A helical surface that mixes opposite charges with small nonpolar patches poses a chemical problem for a binder: any charged group it buries needs a partner, while the greasy spots need side chains that fit. The target here, a DUF2312 domain-containing protein from Rhodobacterales, offers such a surface, and the binder is a nanobody. All structures and binding effects described are computed, and none has been tested in the laboratory.

Target sequence: MSELSNTQKRELIYVSERIKEIAVEKARLEEIRDTLDAGTKDLTESERRQRIYAVERLRRLDDERVEALALRRSYLDDA

Starting nanobody: QVQLVESGGGLVQAGDSLRLSCAASGRTVIHRPMGWFRQAPGKERERVASISARGRIIDYADSVKGRFTISRDNAKRTLYLQMNTLKPEDTAVYYCAAAFLLNYVYWGQGTQVTVSS

Backbone model:
Amino acid sequence: MSELSNTQKRELIYVSERIKEIAVEKARLEEIRDTLDAGTKDLTESERRQRIYAVERLRRLDDERVEALALRRSYLDDA
Amino acid sequence: QVQLVESGGGLVQAGDSLRLSCAASGRTVIHRPMGWFRQAPGKERERVASISARGRIIDYADSVKGRFTISRDNAKRTLYLQMNTLKPEDTAVYYCAAAFLLNYVYWGQGTQVTVSS
């Protein structure tokens, strides 16, 4: 039935929680980006930096999400 | 589990190139970020370069940008560090590492790189 070590069981729990956290963080960053993109006036310097950060953060979160999902699937296949 | 073994270190002269390899074992390693770290005598270990599981996100320490290239071959479960234009300050033990999420938790034993003037 379960062939996972105690370490792998803890990693499965943590990766599952991280996937949920990523979804929440992505949704917030997407809202920021979309709000700034839909505005009718030029962005301030602060807003421009915020948009750059959001886009870069989203790219890294998407990559982390793919990694976390692949790792979770690997552990679930072993279980 | 994940096990990592570095190779390719040695003694070279400033300006030379050297390629490090890291043989990885373990089924999950292809889904993990990996990196090269180094530690010079009397200094803290520092990240040299990191690469995401799919190779899409790559980061370098400022001191090595333009000179070092990280890459991975997931079919061979091998991580590489191409080091060009080596300097005496690159002298260190170089470690291969693999992550759980963004925390590096698996480490090799290290390979010595010594760059003489």

Numbering runs sequentially along each chain, not by an antibody scheme. The nanobody's CDR1 loop reaches target Ala70, Leu71, Ser74, Tyr75 and Asp78, while CDR2 covers the charged stretch from Arg59 to Glu67. CDR3 rests against Glu11, Tyr14 and their neighbors. Each candidate is built on the best design so far, the current lead, and compared with it.

I57K, in CDR2, is predicted to weaken binding. Ile57 packs against target Arg59, Arg60 and Asp63, whereas the lysine variant has no reliably modeled placement. A positive charge beside these arginines may be unwelcome, even with an aspartate nearby.

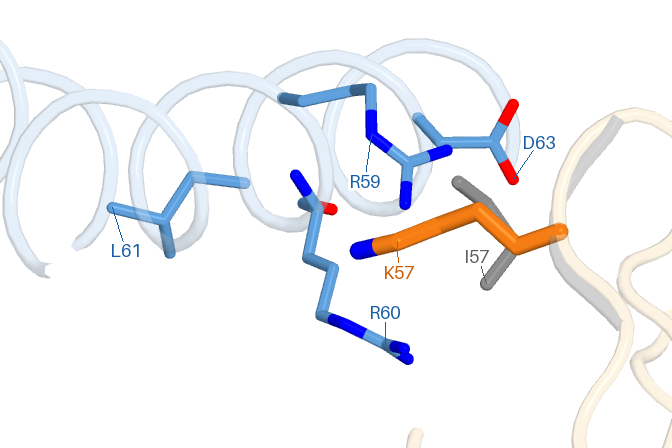
I57K overlaid on the earlier pose near target Arg59, Arg60 and Asp63, with the old side chain gray, the new one orange and target residues blue. Throughout, dashed lines are the polar contacts of just the one model drawn; a bond that most other predictions lack is treated as absent in the text.

The complex with the P33E and I57Y variant is expected to be far less tight than the current lead's. Pro33 in CDR1 normally lies against target Glu67, so the mutations bring acid toward acid while replacing Ile57 with a bulky ring. No dependable pose emerges, and either change could be responsible.

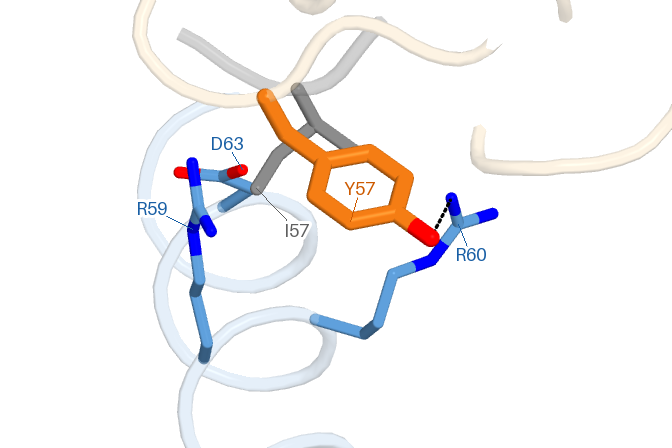
I57Y beside target Arg59, Arg60 and Asp63.

With H31Y and V105E, the nanobody performs far worse than the current lead in the predictions. His31 in CDR1 touches target Ala70, while Val105 in CDR3 has no lasting contact. The variant's placement is uncertain, and the old contacts do not reveal which mutation is at fault.

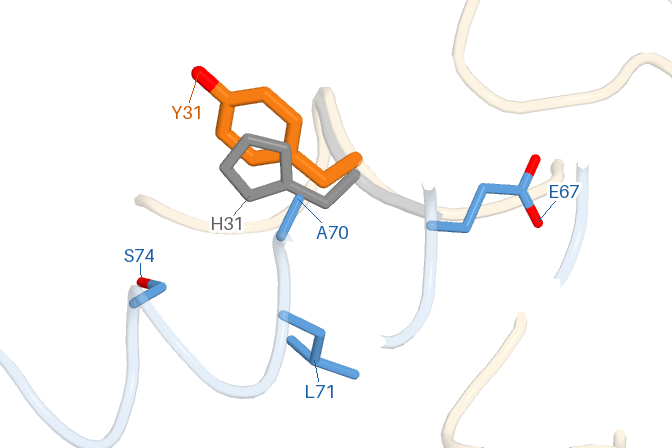
H31Y overlaid on the earlier pose near target Ala70, Leu71 and Ser74.

P33Y weakens predicted binding. The tyrosine keeps proline's contact with target Glu67 and adds a hydrogen bond to Asp63. Binder Arg56 also gains a salt bridge to Asp63, and binder Arg27 a hydrogen bond to the Ser74 backbone. These gains do not explain the decline; perhaps the loop depends on proline's rigidity.

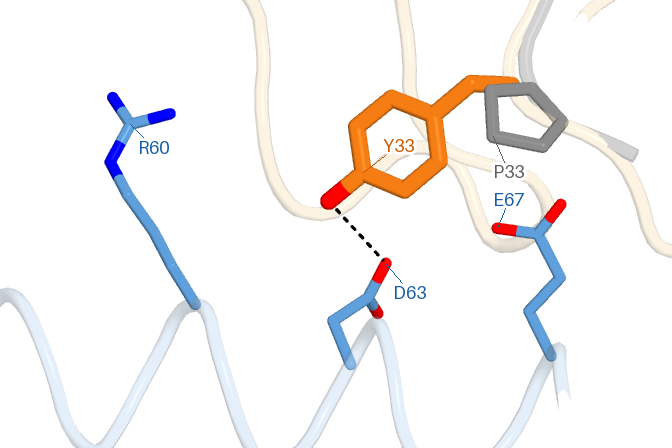
P33Y with target Arg60, Asp63 and Glu67.

The variant carrying R32K and I57V is modeled to bind far less tightly than the current lead, with no convincing pose. Arg32 in CDR1 packs against target Leu71 and hydrogen-bonds to Tyr75. Lysine offers fewer hydrogen-bond donors, and valine trims Ile57's packing surface, but their effects cannot be separated.

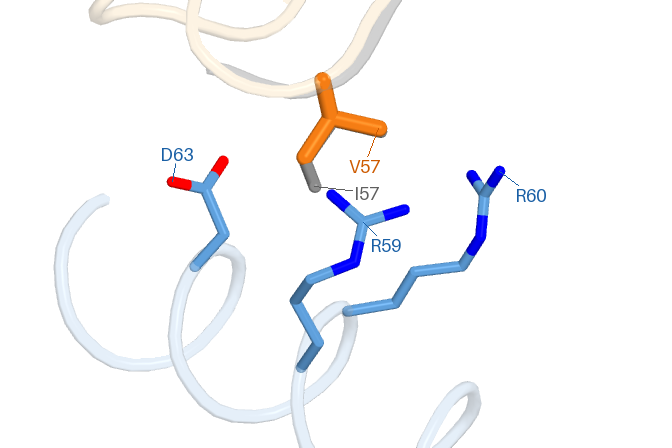
I57V overlaid on the earlier pose near target Arg59, Arg60 and Asp63.

Against the target, the R54T and L102G form is predicted to outperform the current lead. In CDR2, Thr54 trades arginine's salt bridge with target Asp63 for a hydrogen bond and close packing, still touching Val66. In CDR3, Gly102 gives up leucine's contact with target Glu64. Binder Arg27 gains a bond to the Ser74 backbone, while Arg32 leaves Leu71. A compact polar residue may suit position 54, though neither mutation can be credited alone. Both are carried forward.

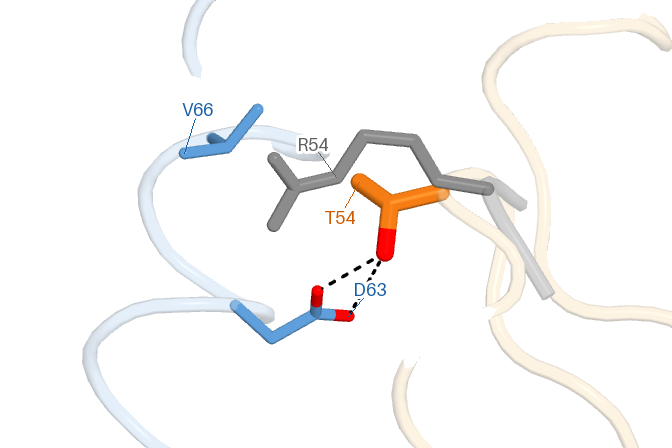
R54T with target Asp63 and Val66.

P33E by itself is expected to weaken binding. Where proline packs against target Glu67, the new carboxylate sits close to a like charge. Repulsion plausibly adds to the cost of losing proline, even though binder Arg32 regains contact with Leu71.

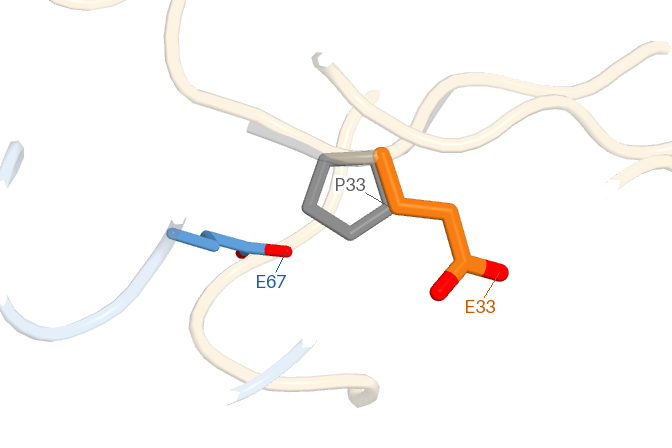
P33E next to target Glu67.

The computed complex with the R56H and D59Q variant is far less tight than the current lead's. In CDR2, Arg56 only grazes target Arg59 and Asp63, but Asp59 forms a salt bridge with target Arg60. Neither replacement holds a contact. Binder Ala53 also loses its grip on Glu67, although Leu101 gains a backbone hydrogen bond there. The pair appears to loosen CDR2 as a whole.

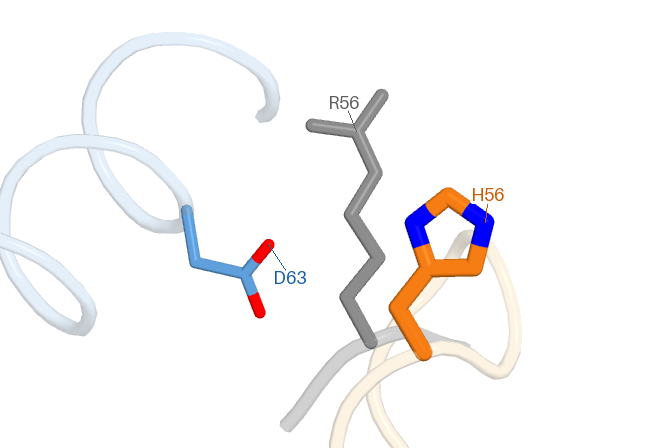
R56H near target Asp63.

The T28N form performs on a par with the current lead in the models. Thr28 in CDR1 packs against target Leu71 and Tyr75; asparagine keeps the Leu71 contact and hydrogen-bonds to Ser74, while binder Arg27 loses its bond to that residue's backbone. The exchange seems to balance out, and Thr28 stays.

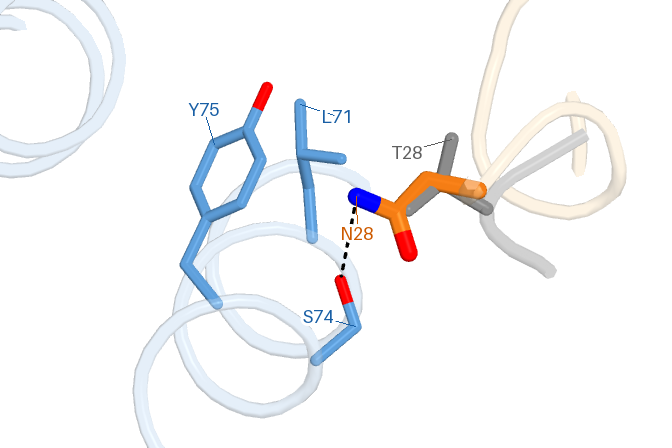
T28N with target Leu71, Ser74 and Tyr75.

Together, H31E and F100Y improve predicted binding. Glu31 touches target Ala70 and Leu71 just as histidine does. In CDR3, Phe100 lies against target Glu11, Tyr14, Val15 and Leu71, whereas Tyr100 packs against Thr7 and Glu11 and hydrogen-bonds to the Thr7 backbone. Binder Leu101 moves from Val15 and Arg18 to Glu11. The new hydroxyl may anchor the loop, but its contribution is not isolated. Both mutations enter the current lead.

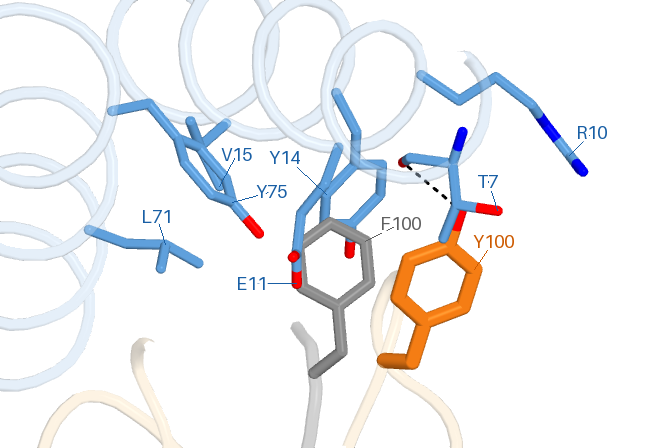
F100Y among target Thr7, Glu11, Tyr14, Val15 and Leu71.

The R56K variant is predicted to bind far less tightly than the current lead. In that lead, Arg56 makes a salt bridge with target Asp63 and a backbone hydrogen bond to Arg59. Lysine keeps the charge yet yields no trustworthy pose, suggesting that arginine's reach or its flat guanidinium group matters.

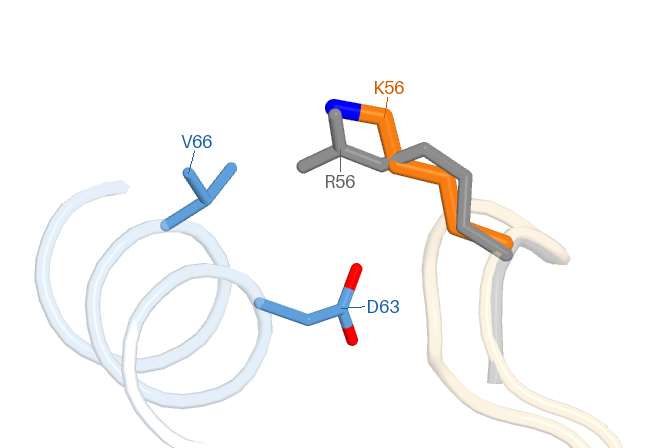
R56K overlaid on the earlier pose near target Asp63 and Val66.

Against the target, the R32A form is expected to fare far worse than the current lead. Arg32 now links separate parts of the site, with a salt bridge to target Glu11 and a hydrogen bond to Tyr75. Alanine can supply neither, which probably explains why the variant finds no well-defined position.

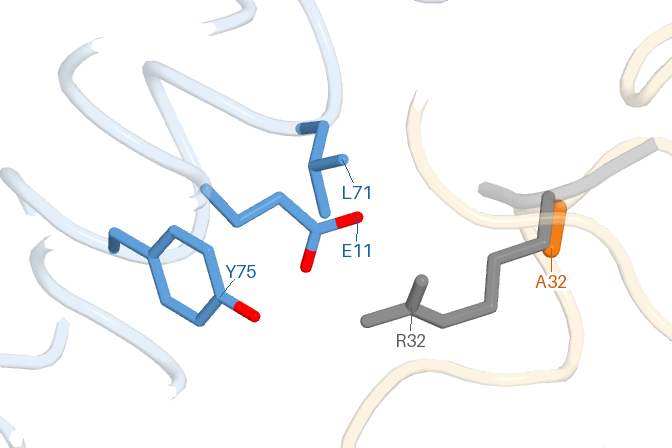
R32A overlaid on the earlier pose near target Glu11, Leu71 and Tyr75.

R56T with Y100F greatly weakens modeled binding. Threonine cannot reproduce Arg56's salt bridge to target Asp63, and phenylalanine lacks the hydroxyl that bonds to Thr7. The pose is unreliable. Since even lysine is poorly tolerated at 56, this result says little about position 100 alone.

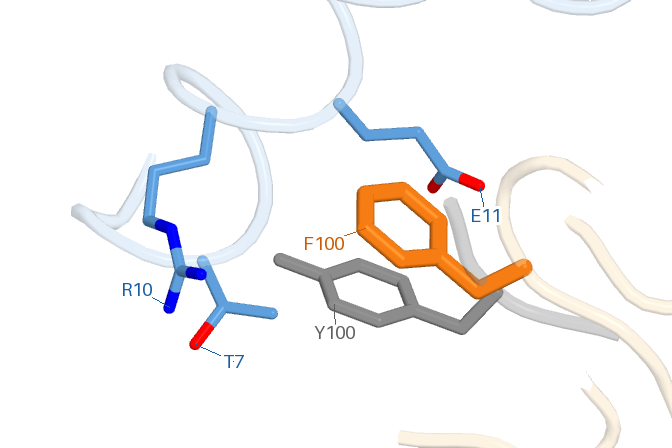
Y100F overlaid on the earlier pose near target Thr7, Arg10 and Glu11.

The complex with the R27N variant is predicted to be far less tight than the current lead's. Arg27 in CDR1 only brushes the site's edge, including target Ser74, Tyr75 and Asp78. Asparagine makes no stable contact, and the nanobody docks differently. Such light contacts hardly explain the loss, though attraction to Asp78 may help orient the binder.

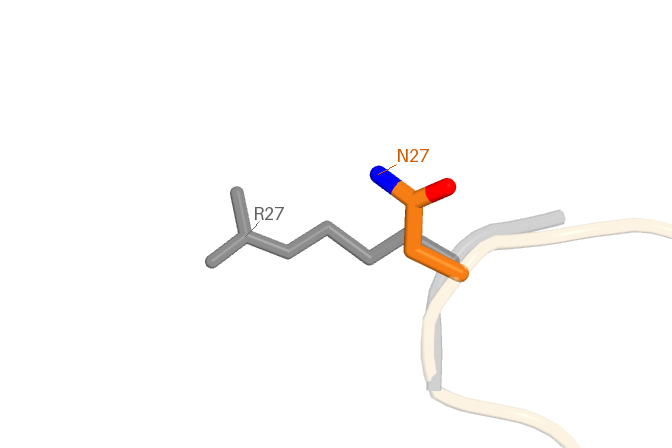
R27N, with the old binder overlaid on the new pose and no target residue close enough to draw.

Tried on this background, the P33E form performs far worse than the current lead in the calculations. Proline's packing against target Glu67 gives way to an unresolved placement, consistent with the charge conflict seen earlier.

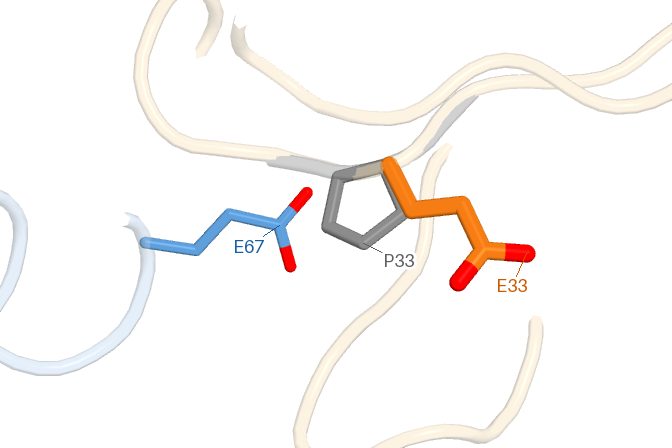
P33E overlaid on the earlier pose near target Glu67.

R56Y with Y100W is expected to weaken binding sharply. Tyr56 makes none of arginine's contacts. Trp100 leaves target Thr7, packs against Glu11, Tyr14 and Leu71, and hydrogen-bonds to Tyr75. The pose shifts, and binder Arg32 loses its salt bridge to Glu11. New contacts elsewhere apparently cannot compensate, though the blame cannot be divided between the mutations.

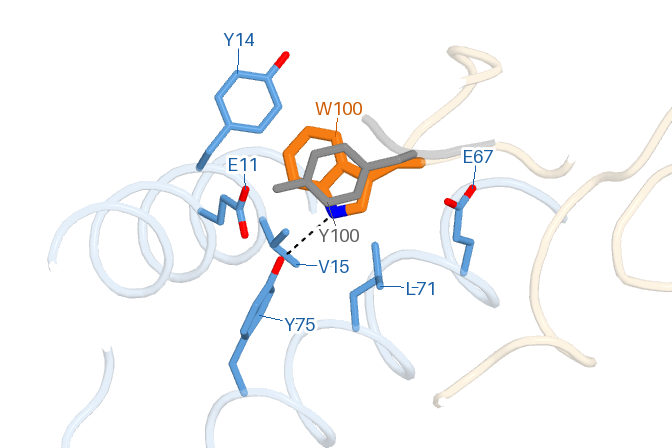
Y100W, with the old binder overlaid on the new pose, near target Glu11, Tyr14, Leu71 and Tyr75.

The E31Y variant is predicted to bind more tightly than the current lead and replaces it. Tyrosine keeps glutamate's contacts with target Ala70 and Leu71 and extends to Ser74. A neutral ring plausibly covers this largely nonpolar patch better than a carboxylate does. The earlier setback with Tyr31 may therefore reflect V105E or the different background.

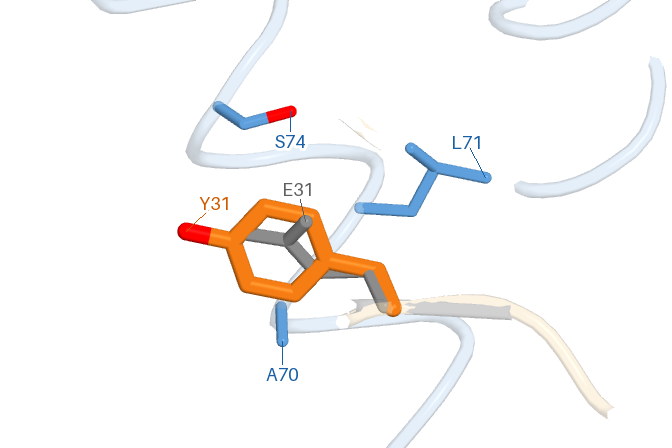
E31Y with target Ala70, Leu71 and Ser74.

This candidate is the best overall, with a confidently modeled interface and far better predicted binding than the starting nanobody. Relative to the start, it carries H31Y, R54T, F100Y and L102G.

Final nanobody: QVQLVESGGGLVQAGDSLRLSCAASGRTVIYRPMGWFRQAPGKERERVASISATGRIIDYADSVKGRFTISRDNAKRTLYLQMNTLKPEDTAVYYCAAAYLGNYVYWGQGTQVTVSS

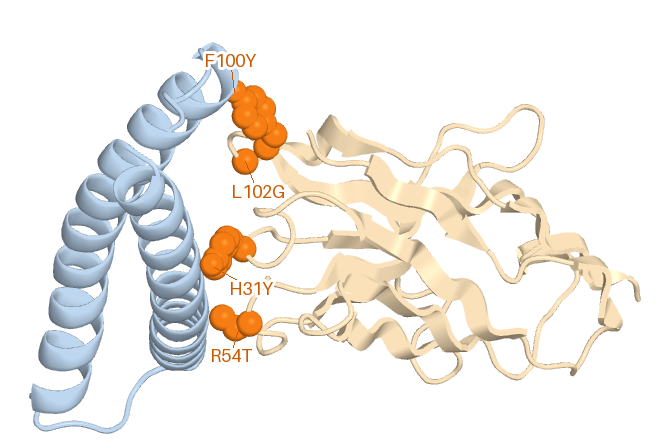
The whole final complex, with the target pale blue, the binder pale orange and the side chains that differ from the start as orange spheres.

For this target, the predictions favor a CDR1 with arginines at 27 and 32, facing target Asp78 and the Glu11 and Tyr75 pair, respectively. They also favor an aromatic ring at 31 over target Ala70, Leu71 and Ser74, and proline at 33 against Glu67. Position 28 accepts threonine or asparagine.

In CDR2, the favored design places the hydroxyls of Ser52 and Thr54 at target Asp63, the Ala53 backbone at Glu67, and both nonpolar Ile57 and acidic Asp59 at Arg60. Arg56 is worth keeping, although it is not among the final model's steady contacts, because every candidate replacing it fares far worse. In CDR3, Tyr100 reaches the target's Thr7 backbone and Leu101 packs against Arg10, Glu11 and Tyr14, while position 102 needs no contact.

The models argue against an acid facing target Glu67, a lysine at binder position 57, and replacing the arginines at 27, 32 or 56. They also caution against treating lysine as interchangeable with arginine, or assuming that an added hydrogen bond makes a better design.